The target is the bacterial addiction module toxin RelE: MTYRILYTEEAARRIGKLDKAVKERVGKAIKKLSEQPELGKRLTGLLSDRWSYRVGDWRILYKVKKNEVLILILTVGHRREVYDL

The starting antibody Fv, numbered sequentially along each chain (H: marks heavy, L: light, and target residues have no prefix), is: VH: QVQLQQSGPRLVRPSQTLSLTCAISGDSLSAEENLFSWIRQSPSRGLEWLGRTAWDDEWYNKYAVSVESRITVNPDTSRNQFTLQLNSVTPEDTALYYCARAEAWEPPLVPFEYWGQGTLVTVSS VL: QSALTQPASVSGSPGQSITISCTGTSSDVGRYKYVHWYQQHPDKAPKVLLYENFIRASGVSSRFSGSKSGNTASLTISGLQAEDQADYHCQSAINPRRIVFGGGTKLTVL

Predicted structure:
Amino acid sequence: MTYRILYTEEAARRIGKLDKAVKERVGKAIKKLSEQPELGKRLTGLLSDRWSYRVGDWRILYKVKKNEVLILILTVGHRREVYDL
Amino acid sequence: QVQLQQSGPRLVRPSQTLSLTCAISGDSLSAEENLFSWIRQSPSRGLEWLGRTAWDDEWYNKYAVSVESRITVNPDTSRNQFTLQLNSVTPEDTALYYCARAEAWEPPLVPFEYWGQGTLVTVSS
Amino acid sequence: QSALTQPASVSGSPGQSITISCTGTSSDVGRYKYVHWYQQHPDKAPKVLLYENFIRASGVSSRFSGSKSGNTASLTISGLQAEDQADYHCQSAINPRRIVFGGGTKLTVL
Repeated sequence: MTYRILYTEEAARRIGKLDKAVKERVGKAIKKLSEQPELGKRLTGLLSDRWSYRVGDWRILYKVKKNEVLILILTVGHRREVYDL
Repeated sequence: QVQLQQSGPRLVRPSQTLSLTCAISGDSLSAEENLFSWIRQSPSRGLEWLGRTAWDDEWYNKYAVSVESRITVNPDTSRNQFTLQLNSVTPEDTALYYCARAEAWEPPLVPFEYWGQGTLVTVSS
Repeated sequence: QSALTQPASVSGSPGQSITISCTGTSSDVGRYKYVHWYQQHPDKAPKVLLYENFIRASGVSSRFSGSKSGNTASLTISGLQAEDQADYHCQSAINPRRIVFGGGTKLTVL
């Protein structure tokens, strides 16, 4: 069963800014998630309706709507961005 | 469920070091994607973020510019706790100090869902 | 110094609607930026009320709603009740370098 992929405005903006090699790897990962949405790690607490999937140094944040057979890509970011080295 | 328990002295003299401890239960200090912070509150400045520690294969610390020359946040995994040290305090450091935890690491930053009980620290001669 | 401006106080009567503003710059409150709201009762730690501009935390009444226009985020409380009397804080959810709170708003229910 293949899930339909939708992107938030934020996700589309961030993906559009990725260099070609990273964008291609993220695209392949999103296709894999459309076939197996639970490959990611489920978040906890307030964000427990969200999932994170790692692609090298990048992560894809998304929601899975099983009843609608839908994945909503919320954002994509470098996994170390929050630490500001 | 995650719980943060604070401890430390409530009266500190000017020029001394303020030290507070936050003990964590229901989660690990070294769990990936957790940010553990110190935040203080005063009537004149409201809530003010001071600094944080986080684990991602090594410890990542970040401090607010306003205090970065005086602050250290130290993780202690053996006791599952982290500490605040603020050097050379003045009466302007009098505040209610909180430890807090946020669960996500990427933009947008998630809110601080878990807070300690607060410690009112008075800096006075 | 807070980079986000909130009114120091607001008041209302039971049953009324009130709005608390949180104004910053495009780099902390603007398009693609997120604002969180906290409620703080006396002698208690802040509690998440709304996150990511509009999303109510678990257990928060639908009387609480968020909005954003330009560089101003707003918290609206409809059907004001006595227990809504508290301090309210906004927070910019920008990158981890700049975690910034508003100055806080004391809500009095008359």

Nothing here has been measured; every structure and every effect on binding is a computational prediction.

## Variant 1: H:D56K and H:P107L

H:Asp56 forms salt bridges with Arg79 and Arg80 and lies against Tyr83, while H:Pro107 rests on Arg14. Changing them to lysine and leucine is predicted to weaken binding, so the starting design remains the baseline. The variant has no reliable pose to interpret, though a positive lysine would plausibly repel the two arginines.

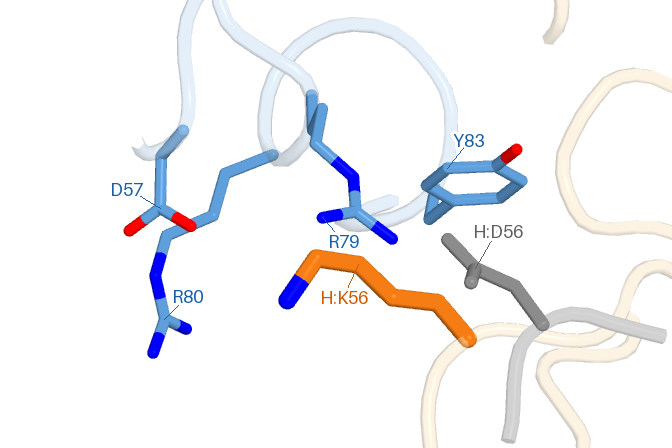
H:D56K near Asp57, Arg79, Arg80 and Tyr83, with the old side chain gray, the new one orange and target residues blue. Only one of the repeated predictions is pictured each time, with dashes for its possible hydrogen bonds; the text counts only contacts that most of the models share.

## Variant 2: H:E33H and H:E103V

Two glutamates change: H:Glu33, which pairs with Arg59, and H:Glu103, which hydrogen-bonds to Thr44. The combination is predicted to be advantageous and becomes the baseline.

H:His33 sits against Leu43, hydrogen-bonds to Ser52 and makes a backbone hydrogen bond with Tyr83. H:Val103 meets Leu43 and Leu47, and H:Asp56 takes over the pairing with Arg59. The leucine patch probably prefers these uncharged neighbors, although the two contributions cannot be separated.

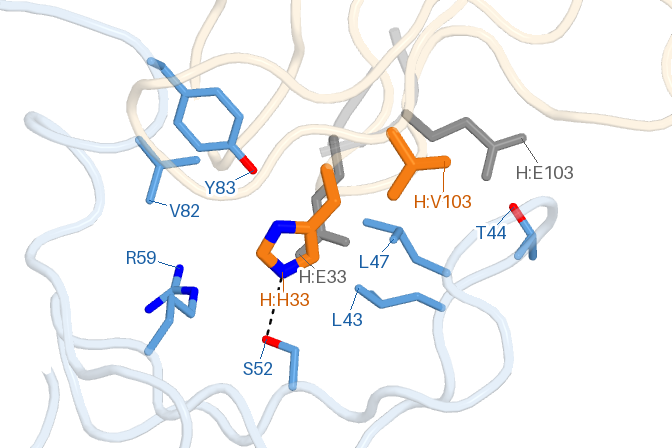
H:E33H and H:E103V among Leu43, Thr44, Leu47, Ser52, Arg59 and Tyr83.

## Variant 3: H:E58D and H:R101K

H:Glu58 only grazes Arg79, and H:Arg101 hydrogen-bonds to Thr44. Shortening both while keeping their charges is predicted to be tolerated, and the baseline stands. H:Asp58 has no lasting contact and H:Lys101 just reaches Thr44, suggesting that neither original contact is critical at this stage.

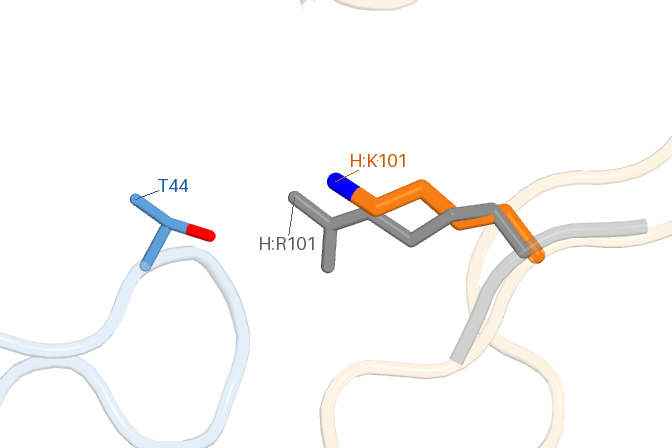
H:R101K beside Thr44.

## Variant 4: L:P96Y

L:Pro96, which has no consistent target contact in this baseline, becomes tyrosine. Predicted binding is essentially unchanged, and the mutation is not kept. The ring lies against Glu81, Val82 and Asp84, but H:Asp56 loses its salt bridge to Arg79 and H:Val103 leaves Leu43. The gains and losses may cancel.

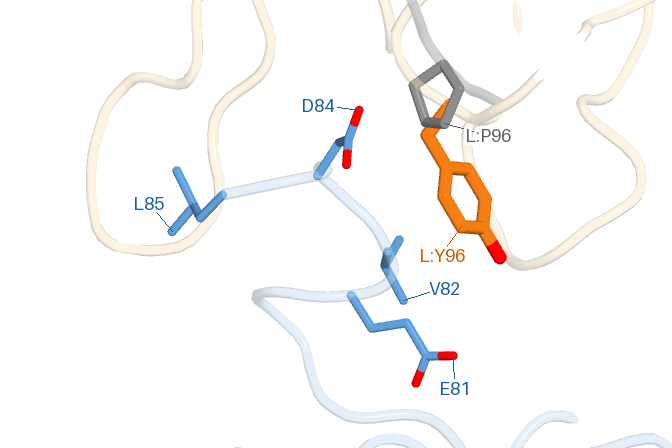
L:P96Y near Glu81, Val82, Asp84 and Leu85.

## Variant 5: H:S30T, H:Y60M and L:P96S

H:Tyr60 hydrogen-bonds to Arg79 and touches Tyr83 and Asp84, whereas H:Ser30 and L:Pro96 have no regular partners. Together, the three mutations are predicted to strengthen binding, and all carry forward.

H:Met60 settles against Tyr83 and Leu85, L:Ser96 hydrogen-bonds to the Tyr83 backbone, and H:Ala104 also reaches Tyr83. H:Thr30 stays out of contact. A closer fit around the target's C-terminal tail may explain the gain, but no single mutation can be credited.

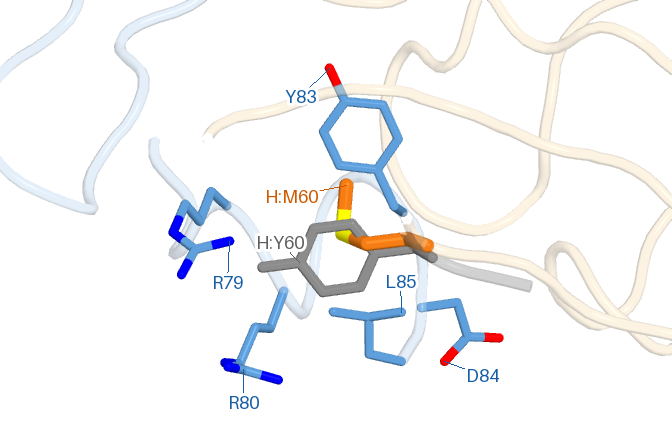
H:Y60M among Arg79, Arg80, Tyr83, Asp84 and Leu85.

## Variant 6: H:A104M and H:W105Y

In CDR-H3, H:Ala104 touches Tyr83, and H:Trp105 contacts Leu43, Arg50, Leu61 and Leu74. Mutating both is predicted to be damaging, so the baseline holds.

H:Met104 spans Val82 and Tyr83, while H:Tyr105 touches Leu47, Leu61 and Thr75 and hydrogen-bonds to Arg50. However, H:His33 and H:Asp56 lose their hydrogen bonds with Tyr83, perhaps because the longer methionine nudges the tail.

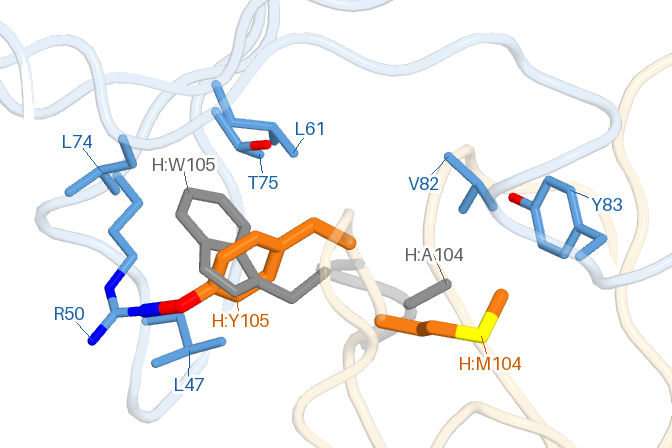
H:W105Y and H:A104M with Leu47, Arg50, Leu61, Val82 and Tyr83.

## Variant 7: H:A104S

Here the methyl group that H:Ala104 places against Tyr83 acquires a hydroxyl. This is predicted to weaken binding and is dropped. Serine hydrogen-bonds to the Val82 backbone, but the Tyr83 contact disappears, as does a salt bridge between H:Glu106 and Arg14. The new bond may not repay the cost of burying a polar group.

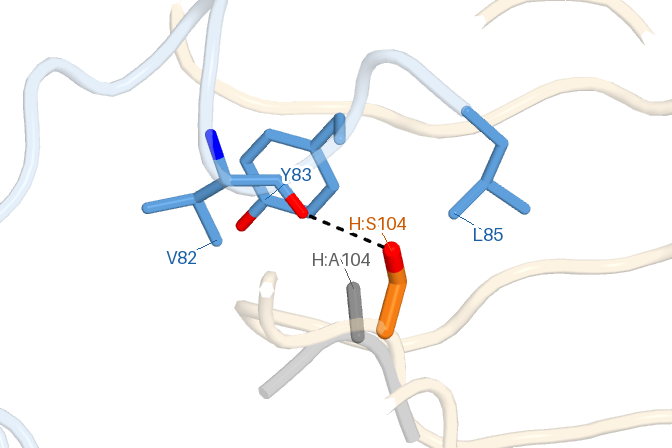
H:A104S beside Val82, Tyr83 and Leu85.

## Variant 8: H:R52K, H:D56F and L:N95G

In CDR-H2, H:Arg52 hydrogen-bonds to the Tyr83 backbone, and H:Asp56 now pairs with Arg54 and Arg59 while bonding to Arg79 and Tyr83. L:Asn95 hydrogen-bonds to Asp84. The triple mutation is predicted to be damaging and is set aside.

H:Lys52 turns to Leu85, and L:Gly95 loses contact. H:Phe56 touches Arg79 and Val82 but cannot form salt bridges. As in variant 1, removing an acid from among arginines is a likely contributor, though neither variant isolates it.

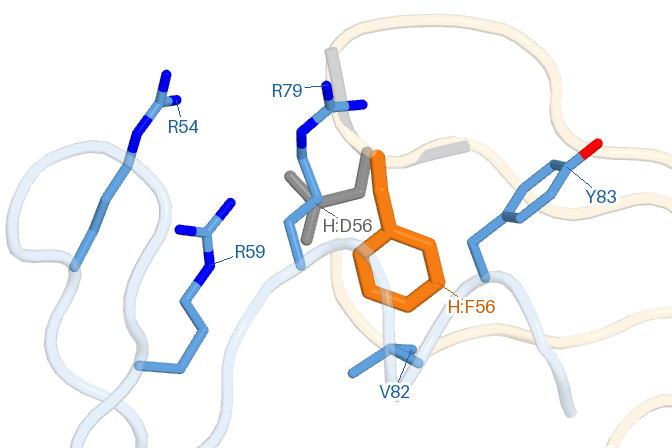
H:D56F among Arg54, Arg59, Arg79, Val82 and Tyr83.

## Variant 9: H:E106H, L:N95H and L:S96H

H:Glu106 pairs with Arg14 and hydrogen-bonds to Thr75, but sits near the like charge of Glu10. L:Asn95 and L:Ser96 bond to Asp84 and Tyr83, respectively. Histidine at all three sites is predicted to be tolerated, without displacing the baseline.

H:His106 hydrogen-bonds to Arg14 and touches Val82, L:His95 loses contact, and L:His96 merely brushes Leu85. Relief from the Glu10 repulsion may offset the lost bonds.

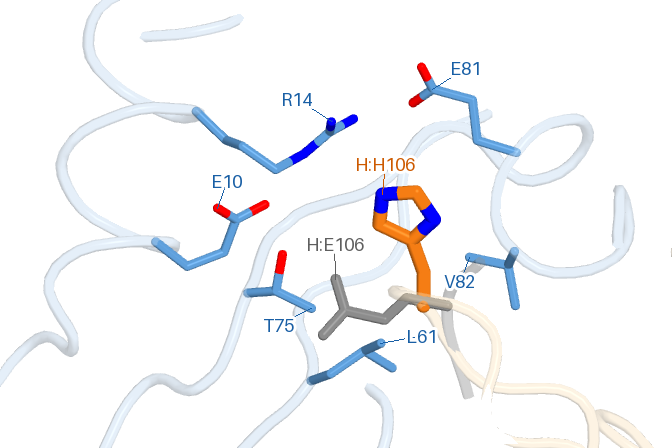
H:E106H near Glu10, Arg14, Thr75 and Val82.

## Variant 10: H:A54Y and H:R101Q

H:Ala54 lies against Tyr83, and H:Arg101 bonds to Thr44. With tyrosine and glutamine in their places, predicted binding weakens, and neither is kept.

H:Tyr54 still touches Tyr83, but H:Gln101 loses Thr44 and the pose shifts, breaking contacts from H:His33 and H:Ala104 to Tyr83. Since variant 3 tolerates losing the Thr44 bond, crowding by the tyrosine is plausible, although the lost charge at H:101 could also matter.

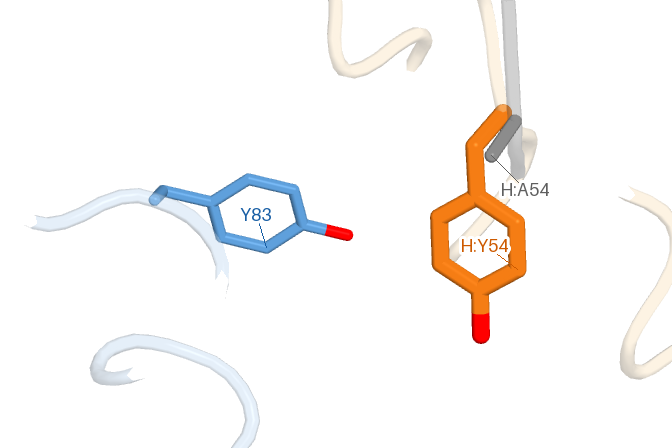
H:A54Y beside Tyr83.

## Variant 11: H:H33F, H:E58D and H:M60R

H:His33 hydrogen-bonds to Ser52, H:Glu58 now pairs with Arg79 and Arg80, and H:Met60 rests on Tyr83 and Leu85. This set of replacements is predicted to be damaging and is discarded.

H:Phe33 cannot bond to Ser52, and the shorter H:Asp58 loses both arginines. H:Arg60 gains a salt bridge to Asp84 but brings positive charge close to Arg79 and Arg80. Any of the three could contribute.

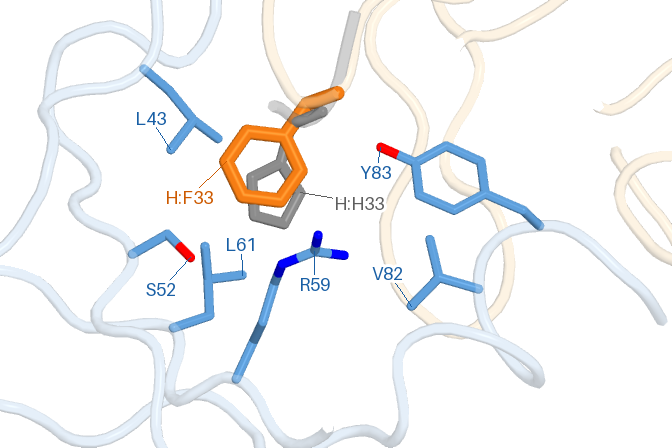
H:H33F near Leu43, Ser52, Arg59 and Tyr83.

## Variant 12: H:V103W, H:E106H and H:P107F

Three aromatic rings enter CDR-H3, where H:Val103 touches Leu47, H:Glu106 engages Arg14 and Thr75, and H:Pro107 has no stable contact. They are predicted to weaken binding, leaving the baseline in place.

H:Trp103 covers Leu43 and Leu47, H:His106 bonds to Arg14, and H:Phe107 reaches Leu85. Yet H:His33 leaves Leu43, and both it and H:Asp56 lose hydrogen bonds with Tyr83. The added bulk seems to displace existing contacts.

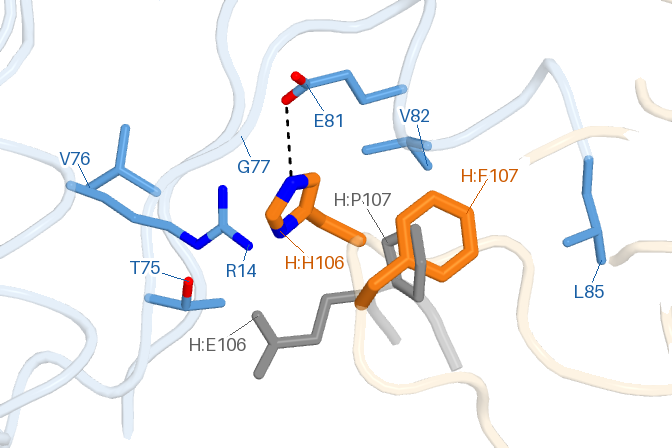
H:E106H and H:P107F with Arg14, Thr75, Gly77, Glu81 and Leu85.

## Variant 13: H:L109D

H:Leu109 makes no sustained contact with the target. Aspartate here is predicted to be damaging and is not adopted. It makes no sustained contact either, while H:Arg52 and H:Lys62 gain packing against Tyr83 and Asp84. The contacts do not explain this result.

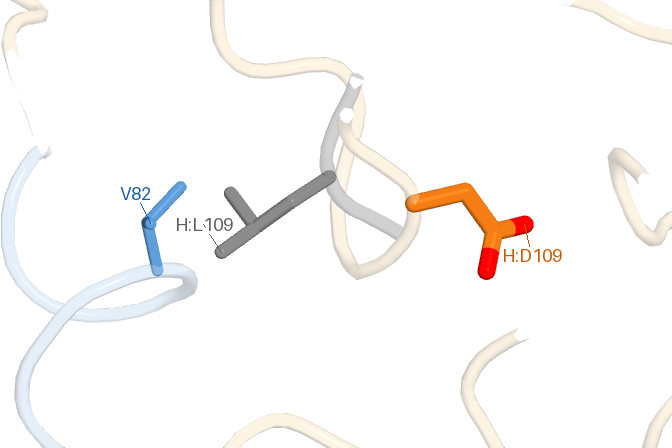
H:L109D shown with Val82.

## Variant 14: H:H33F

This time H:His33, which touches Leu43 and bonds with Ser52 and Tyr83, changes alone. Phenylalanine is predicted to weaken binding, so histidine stays. The new ring touches Leu43, Ser52, Arg59 and Tyr83, and the backbone bond survives, but the Ser52 hydrogen bond is gone. That polar contact appears to be worth more than the extra packing.

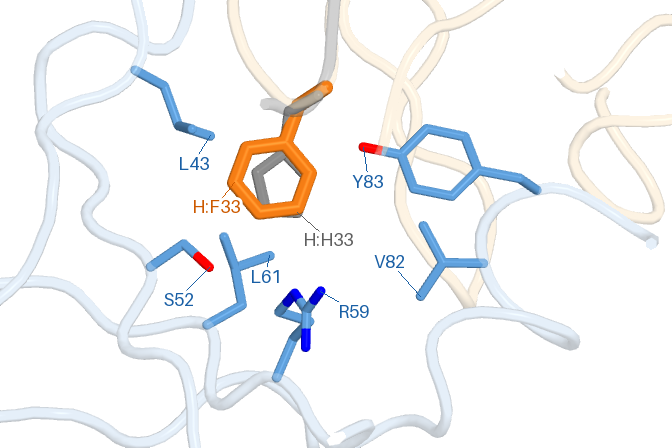
H:H33F among Leu43, Ser52, Arg59, Leu61, Val82 and Tyr83.

## Variant 15: L:E52P

In CDR-L2, L:Glu52 forms a salt bridge with Arg50. The switch to proline is predicted to be damaging and goes no further. L:Pro52 only skims Leu46, and L:Val48 loses its contact with that leucine. The missing charge pair is the simplest explanation, though proline may also distort the loop.

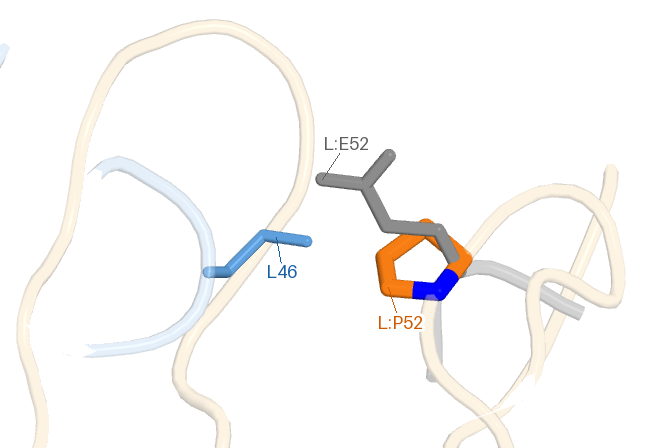
L:E52P near Leu46, with the old binder superimposed on the new pose.

## Variant 16: H:P111I

H:Pro111 lies against Leu46 toward the end of CDR-H3. Isoleucine is predicted to be advantageous and joins the baseline.

H:Ile111 keeps the Leu46 contact. Elsewhere, H:Trp105 gains Ile60 and H:Lys62 gains packing against Asp84, while two contacts with Tyr83 and one with Gly45 lapse. The branched side chain may fit the leucine better, or removing proline may let the loop relax.

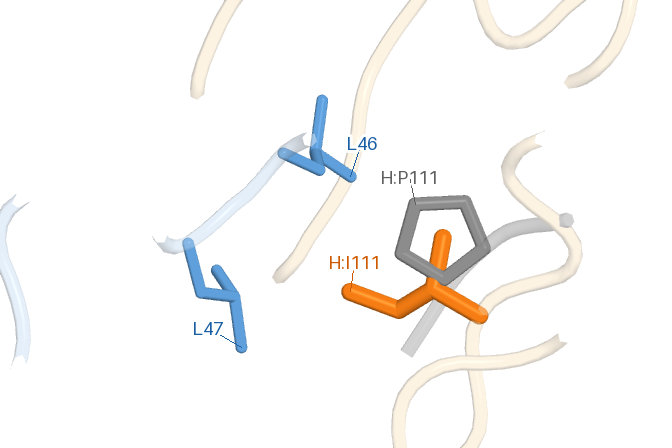
H:P111I beside Leu46 and Leu47.

## Variant 17: H:V110Y and L:Y51R

H:Val110 has no persistent contact in this baseline, whereas the framework residue L:Tyr51 covers Leu46 and Leu47. The two mutations are predicted to weaken binding sharply and are rejected.

H:Tyr110 finds no partner. L:Arg51 still touches Leu46 but loses Leu47 and approaches the positive Arg50, and H:Ile111 comes off Leu46. Repulsion and poorer coverage of the leucines are likely causes, although H:V110Y may share the blame.

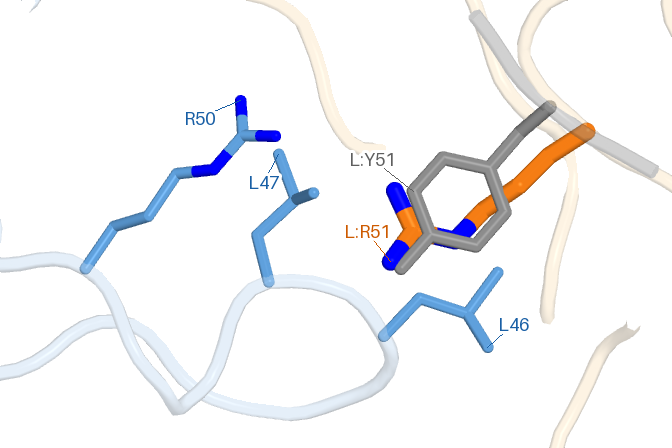
L:Y51R near Leu46, Leu47 and Arg50.

## Variant 18: H:A31T and H:W105G

H:Ala31 has no regular partner, while H:Trp105 now presses against Arg59, Ile60, Leu61 and Thr75. Replacing them with threonine and glycine is predicted to strengthen binding greatly, giving a new baseline.

H:Thr31 only grazes Thr44, and H:Gly105 lightly brushes Leu43, Leu47, Leu61 and Val82. Around them, H:Asn34 gains a hydrogen bond to Thr44, and Tyr83 trades contacts with H:Leu35, H:Arg52 and H:Ala54 for new ones with H:His33 and H:Asp56. Removing the bulky ring may let the loops seat differently, but neither mutation is tested alone.

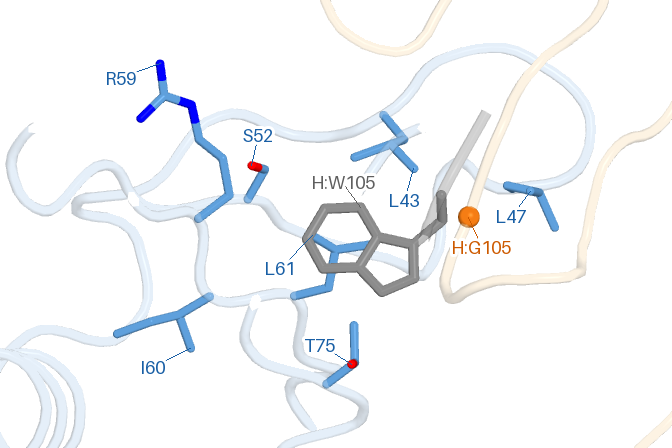
H:W105G among Leu43, Leu47, Arg59, Ile60, Leu61 and Thr75.

## What RelE wants from a binder

Variant 18 is the best design overall, with a confidently modelled interface and far stronger predicted binding than the start. It carries H:S30T, H:A31T, H:E33H, H:Y60M, H:E103V, H:W105G, H:P111I and L:P96S.

Its sequence is: VH: QVQLQQSGPRLVRPSQTLSLTCAISGDSLTTEHNLFSWIRQSPSRGLEWLGRTAWDDEWMNKYAVSVESRITVNPDTSRNQFTLQLNSVTPEDTALYYCARAVAGEPPLVIFEYWGQGTLVTVSS VL: QSALTQPASVSGSPGQSITISCTGTSSDVGRYKYVHWYQQHPDKAPKVLLYENFIRASGVSSRFSGSKSGNTASLTISGLQAEDQADYHCQSAINSRRIVFGGGTKLTVL

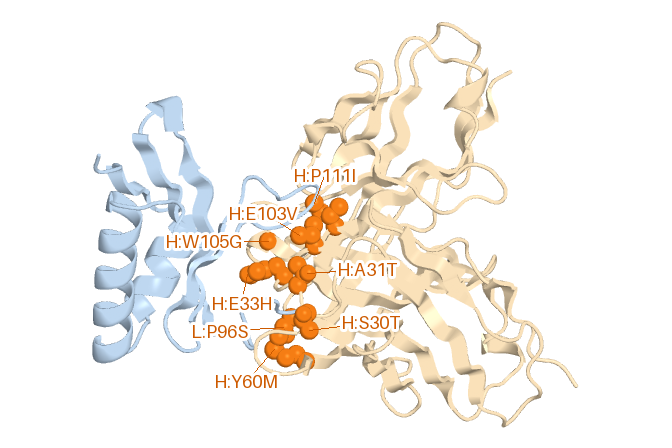
The final complex, with the target pale blue, the binder pale orange and side chains that differ from the start as orange spheres.

The predictions favor nonpolar cover for Leu43, Leu46 and Leu47, supplied by H:Val103, H:Leu109, H:Ile111, L:Val48 and L:Tyr51. They also favor acids facing the target's arginines: H:Glu32, H:Asp56, H:Asp57 and H:Glu58 toward Arg54, Arg59, Arg79 and Arg80, and H:Glu106 and L:Glu52 toward Arg50.

At H:33 they prefer histidine, which both packs and hydrogen-bonds to Ser52, and at H:104 they prefer alanine. Methionine at H:60, against Tyr83, and glycine at H:105 are favored too, although both arrive with other mutations.

The changes to avoid, on these predictions, are placing positive charge beside the arginines, removing the acid at H:56 or L:52, and adding one at H:109. Extra bulk at H:54, H:103 or H:104 is also suspect, since variants carrying it lose established contacts with Tyr83 even as they gain others.